# Reading an antibody interface on diadenosine hexaphosphate hydrolase

A lone lysine stands out from a helix of diadenosine hexaphosphate hydrolase, in a site otherwise rich in aspartate and glutamate. Variants of an antibody Fv directed at this site were each compared with the current lead, the best design up to that point. All structures and binding effects described here were computed, and none was measured.

Target sequence: MIVRRCAGGVVFYANKVLIVKNDRGEWTLPKGKINEDEFQHESAVLRVKEEAGVDATVIETAGDTMYEFFSRSRQKEICNAVMWYIMETETTEYILNDDLIDGGFYKVKEALDMLTHSKEKSLVDISYKKYKDLKKQIVEGNATV

Starting design: VH: QVQLQESGPGLVKPSETLSLTCTVSGFSVSRADWHWVRQAPGKGLEWLGVIIIFGRTYYNTPFTSRLTISVDTSKNQFSLKLSSVTAADTAVYYCARELGNSLLHWGQGTLVTVSS VL: EIVLTQSPDFQSVTPKEKVTITCRASQSVTKRLHWYQQKPDQSPKLLIKHASTLQSGIPSRFSGSGSGTDFTLTINSLEAEDAATYYCQQSKNYTRTFGQGTKLEIK

Predicted structure:
């Protein structure tokens, strides 16, 4: 079995989240392969920038997902293991990588309906609640930032 | 409100090292990609290099052996060092901040003259 | 290396006329092409990002178009203050490149 280690982001701007549509027509979160000399959180930021042109800052870990499938071209089982990070951005500006056919920032409720995979729907829902709580705590409790 | 300010000597002797600093205010230097661009008198813009978030650098090919870009997070600055300068390195040097792949914020530029 | 070639190098233009500047890339840059304006003794100023998106605060007489290798900057009704040098710049690779510039002067 081949394990592909990836990192990606749940990228928020206010009540909107960044989602992208891949060349198979699936709505997903932006992610990509962790390169050999990268820490996981660095990979997540860099892959979000490469996939969607978004400059994002990591706030917290979001969790991980695993997806297994059989590759007919490789005649092997493949496991995509993705480490996810809660991120935020200064704007909703984006520019998609060539292999993405659609994307943008959508209100979280809309994005939950659009996302193809239930695990990513759950991740976004949980991450948004966590993101709001962290932003509230920062406003109330952090006088040094 | 992000502001960039270049500083450094305006005159550098041939074969010495040109050293410039860009002071950043209104934004953390550790949270963006930072560029150096120069312009020789009467000529066009020439991209020199970038230091991206997490410290990796990419340089324009002719400069790879002479150019170093670095960040000082404690001073909220990033810098350029260009070794073994000649008269061809006389230019206005700009620092710039990247946002969404484009160079949105620019310093005012500083003229560096290389003269024996 | 991705080479950007602008046309024309220089143009003398009358106010209120439409001005078109082109930028041609040696290989596809998708929409990762940006336009800058530089007035004498000033820093460059971002006009258009991602081929066609007008930067905030830039007058609507400026527009951009194109994708791949061929790009156009248009000034729909030239103002005297638009006399400047214009540069295209690609961001397809980490190693950026600029076009050689197009200087506009008012007749």
């Amino acid at each position: 079995m081949i394990v592909r280690r990836c990192a990606g982001g749940v990228v928020f701007y206010a009540n909107k989240v960044l989602i992208v549509k891949n060349d198979r027509g699936e709505w997903t979160l932006p992610k990509g392969k962790i390169n050999e000399d990268e820490f996981q959180h660095e990979s997540a930021v860099l892959r979000v920038k490469e996939e969607a042109g978004v400059d994002a800052t990591v706030i917290e870990t979001a969790g991980d997902t695993m997806y297994e499938f059989f590759s007919r071209s490789r005649q092997k089982e493949i496991c995509n293991a993705v480490m996810w990070y809660i991120m935020e951005t200064e704007t909703t500006e984006y520019i998609l990588n060539d292999d993405l056919i659609d994307g943008g920032f959508y209100k979280v409720k809309e994005a939950l309906d659009m996302l193809t995979h239930s695990k990513e729907k759950s991740l976004v829902d949980i991450s948004y609640k966590k993101y709001k709580d962290l932003k509230k705590q920062i406003v109330e409790g952090n006088a040094t930032v | 409100q992000v502001q960039l300010q270049e500083s450094g000597p305006g005159l550098v002797k041939p074969s010495e090292t040109l050293s410039l600093t860009c002071t950043v205010s209104g934004f953390s230097v550790s949270r963006a990609d930072w560029h150096w661009v120069r312009q020789a008198p009467g000529k066009g813009l020439e991209w020199l290099g970038v230091i991206i978030i997490f410290g990796r650098t990419y340089y324009n090919t002719p400069f790879t052996s002479r150019l170093t870009i670095s960040v000082d997070t404690s001073k909220n600055q990033f810098s350029l060092k260009l070794s073994s300068v000649t008269a061809a390195d006389t230019a206005v040097y700009y620092c710039a901040r990247e946002l969404g792949n484009s160079l949105l914020h620019w310093g005012q530029g500083t003229l560096v003259t290389v003269s024996s | 290396e991705i080479v950007l070639t602008q046309s024309p190098d220089f143009q003398s233009v009358t106010p209120k006329e439409k001005v078109t500047i082109t930028c041609r890339a040696s290989q596809s840059v998708t929409k990762r092409l940006h336009w800058y304006q530089q007035k004498p003794d000033q820093s460059p100023k971002l006009l258009i990002k991602h081929a066609s998106t007008l930067q905030s605060g830039i007058p609507s007489r400026f527009s951009g178009s194109g994708s791949g290798t061929d790009f156009t900057l248009t000034i729909n009704s030239l103002e005297a203050e638009d006399a400047a040098t214009y540069y295209c710049q690609q961001s397809k690779n980490y190693t950026r490149t600029f076009g050689q510039g197009t200087k506009l002067e008012i007749k």

Numbering runs sequentially along each chain, and antibody residues are marked heavy or light. In the starting model, that lysine, target K49, formed salt bridges with heavy D33 and E98. Heavy F54 rested against target H41, E42 and V45, while the light chain met target E93, I95 and D98.

## Heavy CDR3 and the CDR1 loops

Heavy R97P was expected to hurt binding badly. The arginine had formed a salt bridge with target E90, and the variant could not be placed reliably on the target. Proline removes the charge and restricts the backbone, and either could have been responsible.

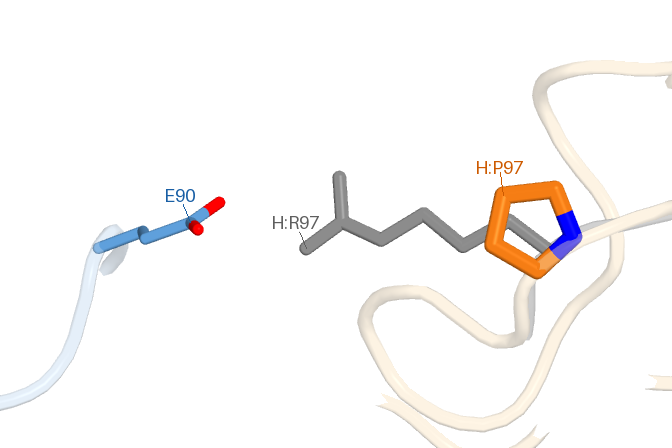
Heavy R97P is laid onto the earlier pose beside target E90, with the old side chain gray, the new one orange and the target blue. The close-ups each come from a single predicted structure, whose polar contacts are dashed; the text counts only contacts that most of the models share.

Heavy G100L was also expected to hurt greatly. The glycine backbone had hydrogen-bonded to target D55, whereas leucine left the binding position uncertain. A backbone approaching the target so closely may leave little room for a side chain.

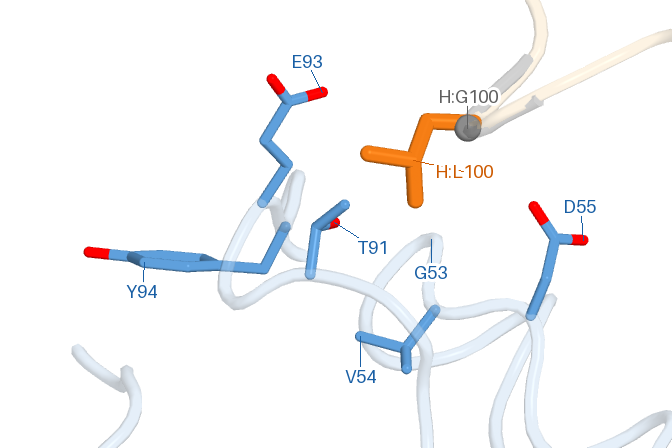
Heavy G100L is overlaid on the earlier pose near target G53, D55, E93 and Y94.

For light R32Y, the prediction was that binding would be severely hurt. Arginine had lain against target I95, and no dependable pose emerged with tyrosine. A rigid, neutral ring may have been a poor substitute for a flexible, positive chain.

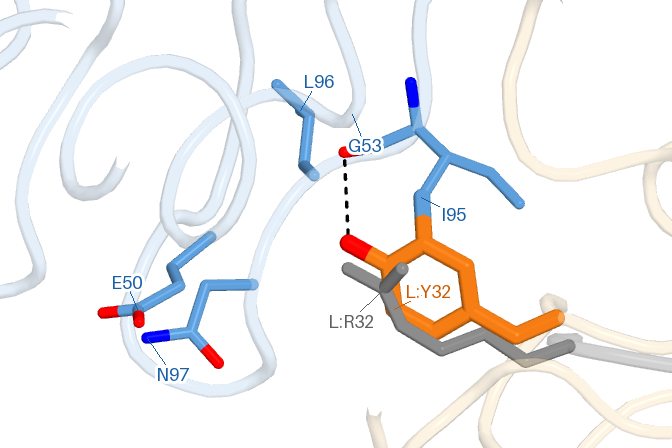
Light R32Y appears with target E50, G53 and I95.

Heavy L99K was expected to do considerable harm. Leucine had only grazed target D55, yet the lysine variant had no well-defined docking. Acidic neighbours were apparently not enough to make a positive charge welcome here.

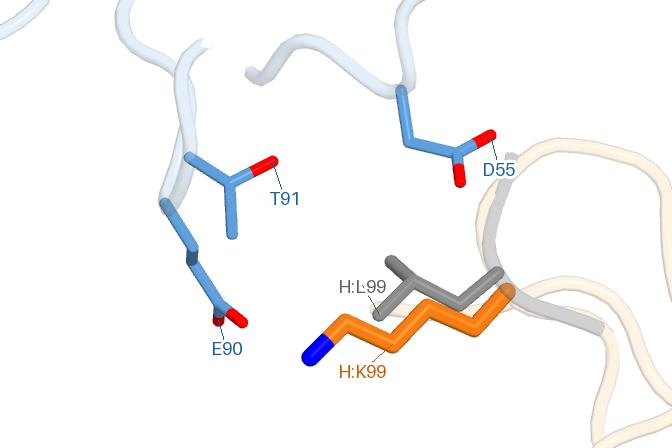
Target D55, E90 and T91 are drawn around heavy L99K.

Heavy F27W was expected to make little difference. The larger ring settled against target E90, which phenylalanine had scarcely reached, but the added contact brought no predicted advantage and the change was not kept.

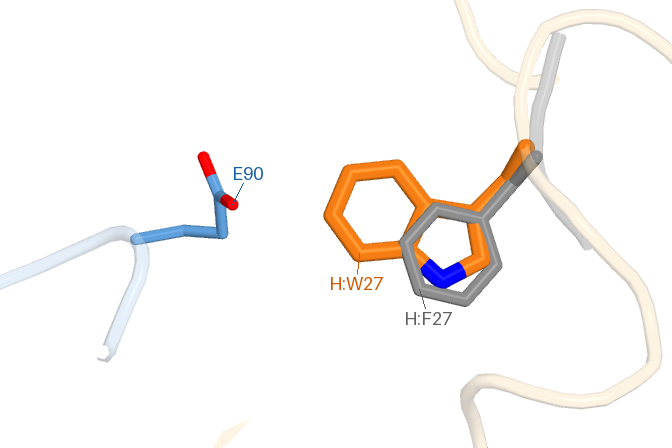
Heavy F27W is shown beside target E90.

With heavy R31N, binding was expected to suffer greatly. Arginine had made only marginal contact with target T57, and the shorter, neutral asparagine gave no trustworthy pose. Lost reach or charge may have mattered, though so faint a contact hardly explained the size of the effect.

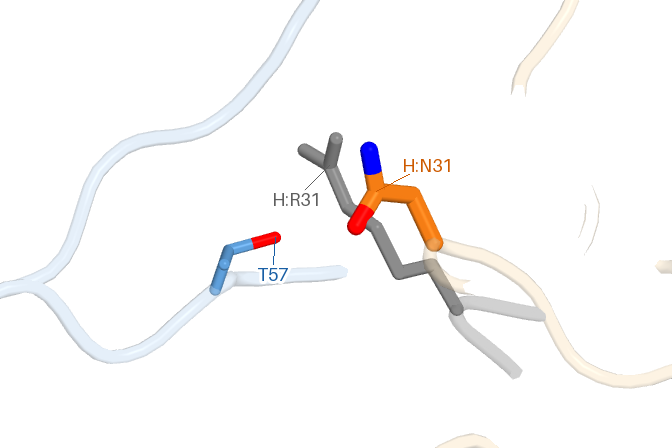
Heavy R31N is seen next to target T57.

Heavy L99I was expected to help, and this variant replaced the starting design as the current lead. Isoleucine brushed target D55 just as leucine had, so the contacts did not explain the gain. Branching closer to the backbone may have steadied the loop.

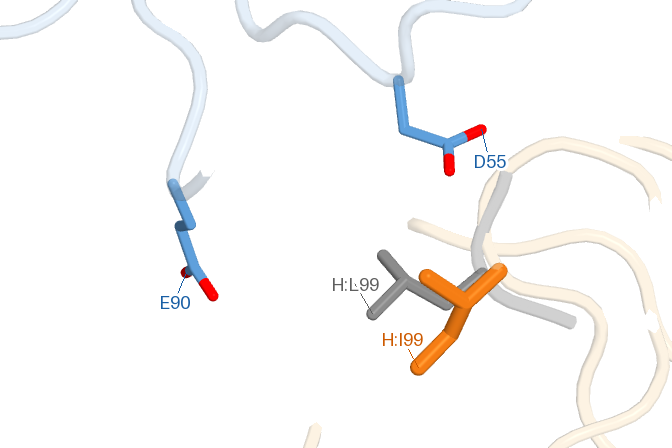
Heavy L99I appears alongside target D55 and E90.

## The target helix and the D55 loop

Heavy I53L was expected to hurt substantially. In the current lead, this CDR2 isoleucine lightly touched V45 and L46 on the target helix; with leucine, the complex could not be modelled with confidence. The two isomers are similarly hydrophobic, which suggested that shape mattered.

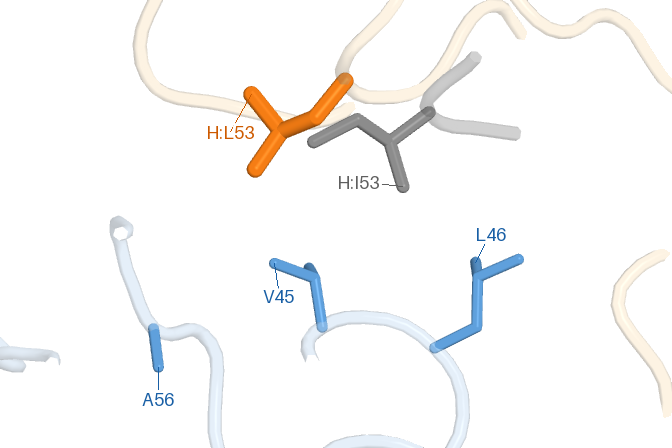
Heavy I53L is drawn with target V45, L46 and A56.

Heavy I99F, too, was expected to hurt badly. Isoleucine had skimmed target D55, and phenylalanine yielded no reliable arrangement. Taken with the lysine variant, this pointed to a preference for a moderately sized aliphatic side chain.

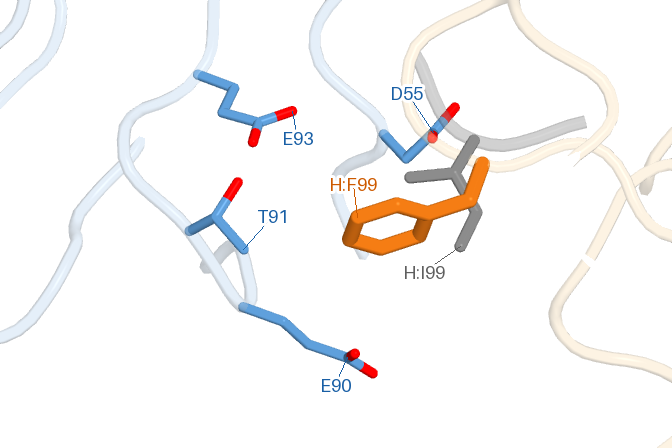
Target D55, E90, T91 and E93 surround heavy I99F.

## Around target D98 and E93

Light T30S was expected to help, and it joined heavy L99I in the current lead. Threonine had been making only glancing contact with target D98, whereas serine hydrogen-bonded to it. Both carry a hydroxyl, but without the methyl group it could probably turn toward the carboxylate more easily.

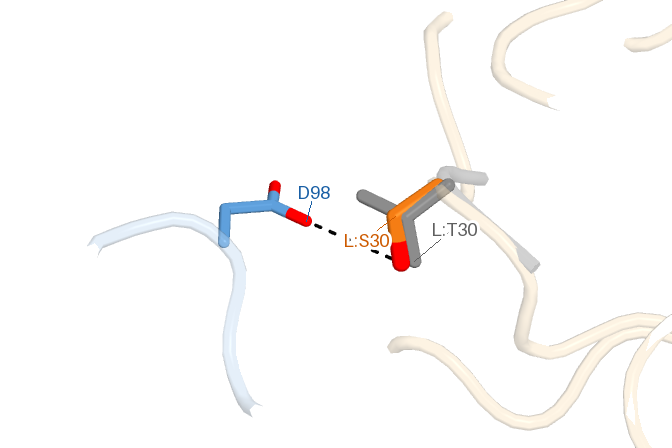
Light T30S is shown with target D98.

Heavy G100M was expected to hurt a great deal. In the current lead, the glycine backbone hydrogen-bonded to target K49 and D55. Methionine kept the D55 bond and pressed against target G53, E93 and Y94, but lost the bond to the lysine. The new packing apparently could not make up for disturbing that close fit.

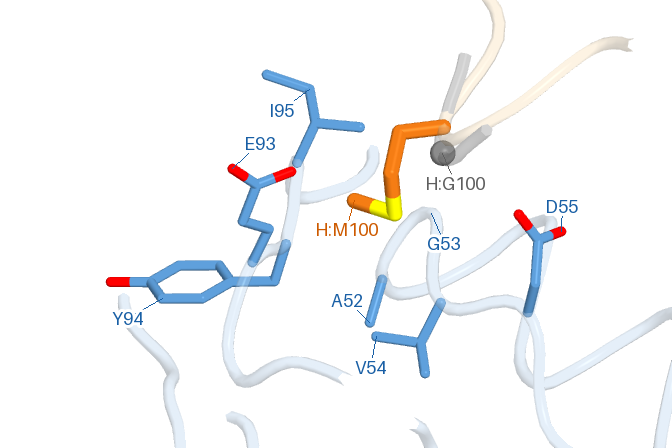
Heavy G100M appears among target G53, D55, E93 and Y94.

Light S30F was expected to harm binding severely. The serine's hydrogen bond to target D98 disappeared, and phenylalanine found no lasting partner. The antibody also shifted on the target, and light K92 lost its salt bridge to D98, so the effects extended beyond the changed position.

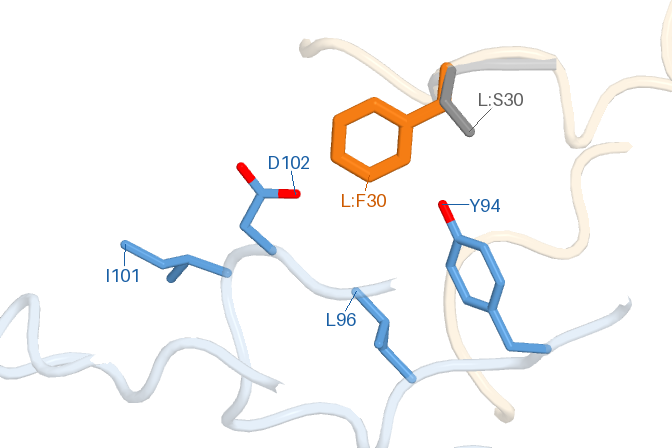
Light S30F is shown with the old binder laid onto the new pose, near target Y94, L96, I101 and D102.

Light K92N was likewise expected to hurt greatly. It removed the CDR3 lysine that had paired with target D98, and no convincing pose remained. Asparagine can form hydrogen bonds, but probably lacked the length and charge this contact needed.

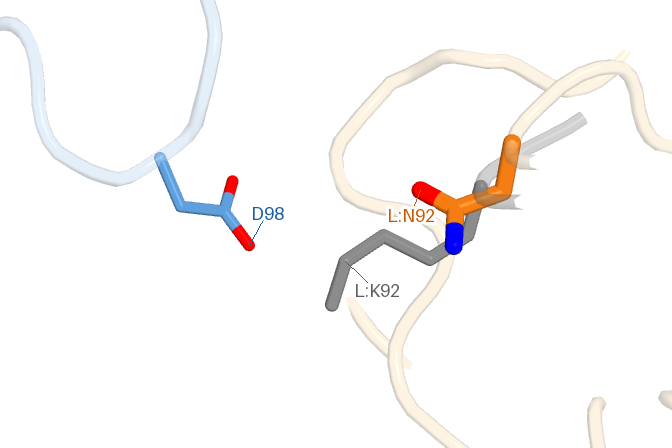
Light K92N is drawn beside target D98.

For heavy G100R, binding was expected to be badly hurt. Arginine kept the backbone bond to target D55, lay against D55 and E93, and formed a salt bridge with E93. Elsewhere, heavy I52 gained contact with target L46, and light K31 with target I95. As with methionine, however, the backbone bond to target K49 was missing. Every replacement tried here fared far worse, suggesting that glycine's small size or backbone freedom outweighed added contacts.

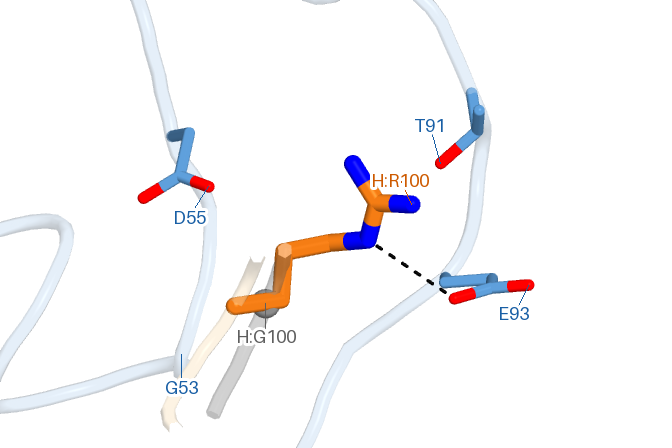
Heavy G100R appears with target G53, D55, T91 and E93.

Heavy S102Y was expected to help and was carried into the current lead. Serine had made no consistent contact, while tyrosine both leaned on target E93 and hydrogen-bonded to it. The ring plausibly spanned a gap, bringing a hydroxyl to a place serine could not reach.

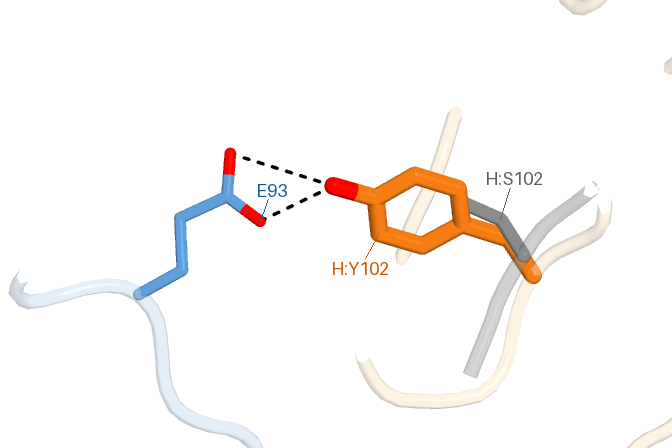
Heavy S102Y is seen beside target E93.

Heavy Y102L was expected to hurt sharply, so tyrosine stayed. Leucine retained neither the packing nor the hydrogen bond with target E93, and heavy G100 lost its backbone bond to target K49. Tyrosine may therefore have helped position the loop in a way that a shorter, nonpolar side chain could not.

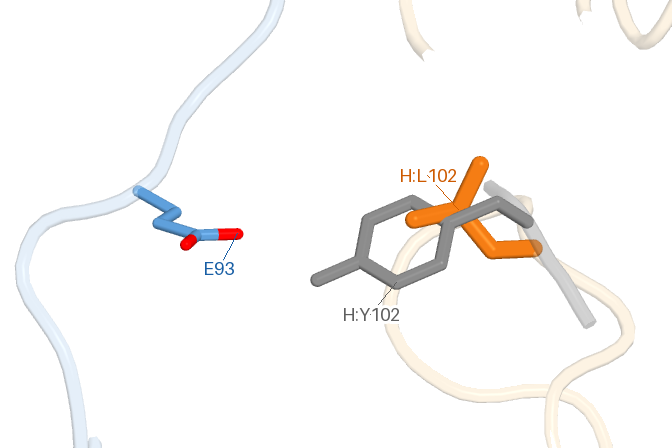
Heavy Y102L is drawn with target E93.

## Between target E50 and I95

Light R32K was expected neither to help nor to hurt appreciably, and the current lead kept arginine. Lysine preserved the packing against target I95 but gave up arginine's hydrogen bonds to the backbone of target E50 and I95. Heavy R31 also lost a hydrogen bond it had by then formed with target T57. Set beside the tyrosine variant, this suggested that a flexible, positive chain mattered more than those particular bonds.

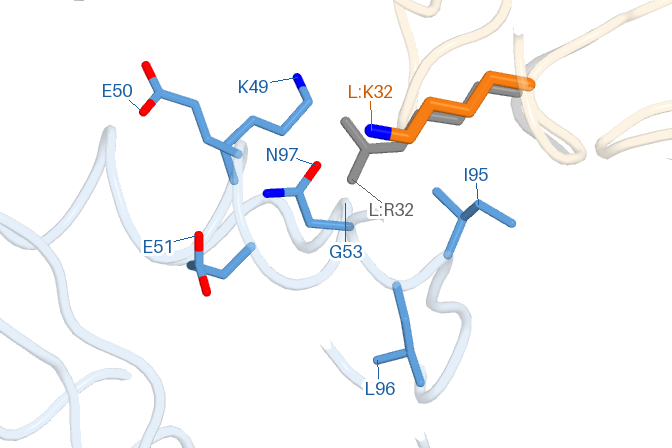
Light R32K is shown near target E50, G53, I95 and N97.

## The whole interface

The best design overall combined heavy L99I, heavy S102Y and light T30S. It was predicted to bind far better than the start, and its interface was modelled with confidence.

Final design: VH: QVQLQESGPGLVKPSETLSLTCTVSGFSVSRADWHWVRQAPGKGLEWLGVIIIFGRTYYNTPFTSRLTISVDTSKNQFSLKLSSVTAADTAVYYCAREIGNYLLHWGQGTLVTVSS VL: EIVLTQSPDFQSVTPKEKVTITCRASQSVSKRLHWYQQKPDQSPKLLIKHASTLQSGIPSRFSGSGSGTDFTLTINSLEAEDAATYYCQQSKNYTRTFGQGTKLEIK

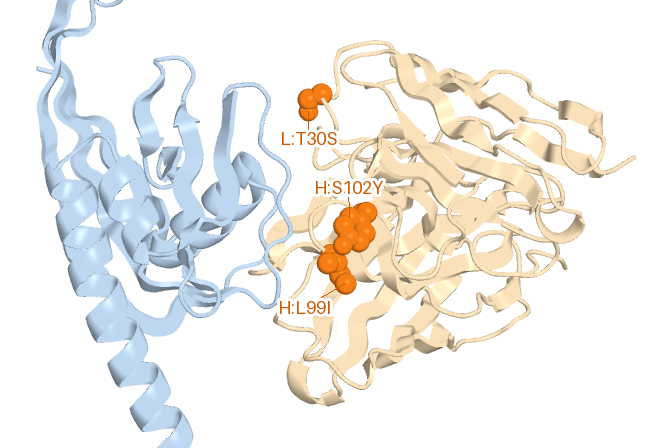
The final complex has the target in pale blue and the binder in pale orange, with side chains that differ from the start as orange spheres.

## What this target wants from a binder

The predictions favored acidic side chains at heavy 33 and 98 around target K49, with glycine at heavy 100 bonding through its backbone to target K49 and D55. Basic residues answered the surrounding acids: heavy R56 met target D37 and E38, light K49 met target E93, and light K92 met target D98. Rings supplied packing, with heavy F54 on the target helix, light H50 on target I95 and light Y94 on target E50. Among these antibody positions, only heavy 100 and light 92 were varied, so the others rested on modelled contacts alone.

The comparisons also favored hydroxyls of suitable reach, namely serine at light 30 for target D98 and tyrosine at heavy 102 for target E93. Isoleucine was preferred at heavy 53 and 99, arginine at heavy 31 and 97, and arginine or lysine at light 32.

The changes to avoid, by these predictions, were bulk at heavy 100, aromatic rings at light 30, light 32 or heavy 99, lysine at heavy 99, leucine at heavy 53 or 102, and loss of the basic side chains at heavy 31, heavy 97 or light 92. Extra contact alone was no assurance of better predicted binding.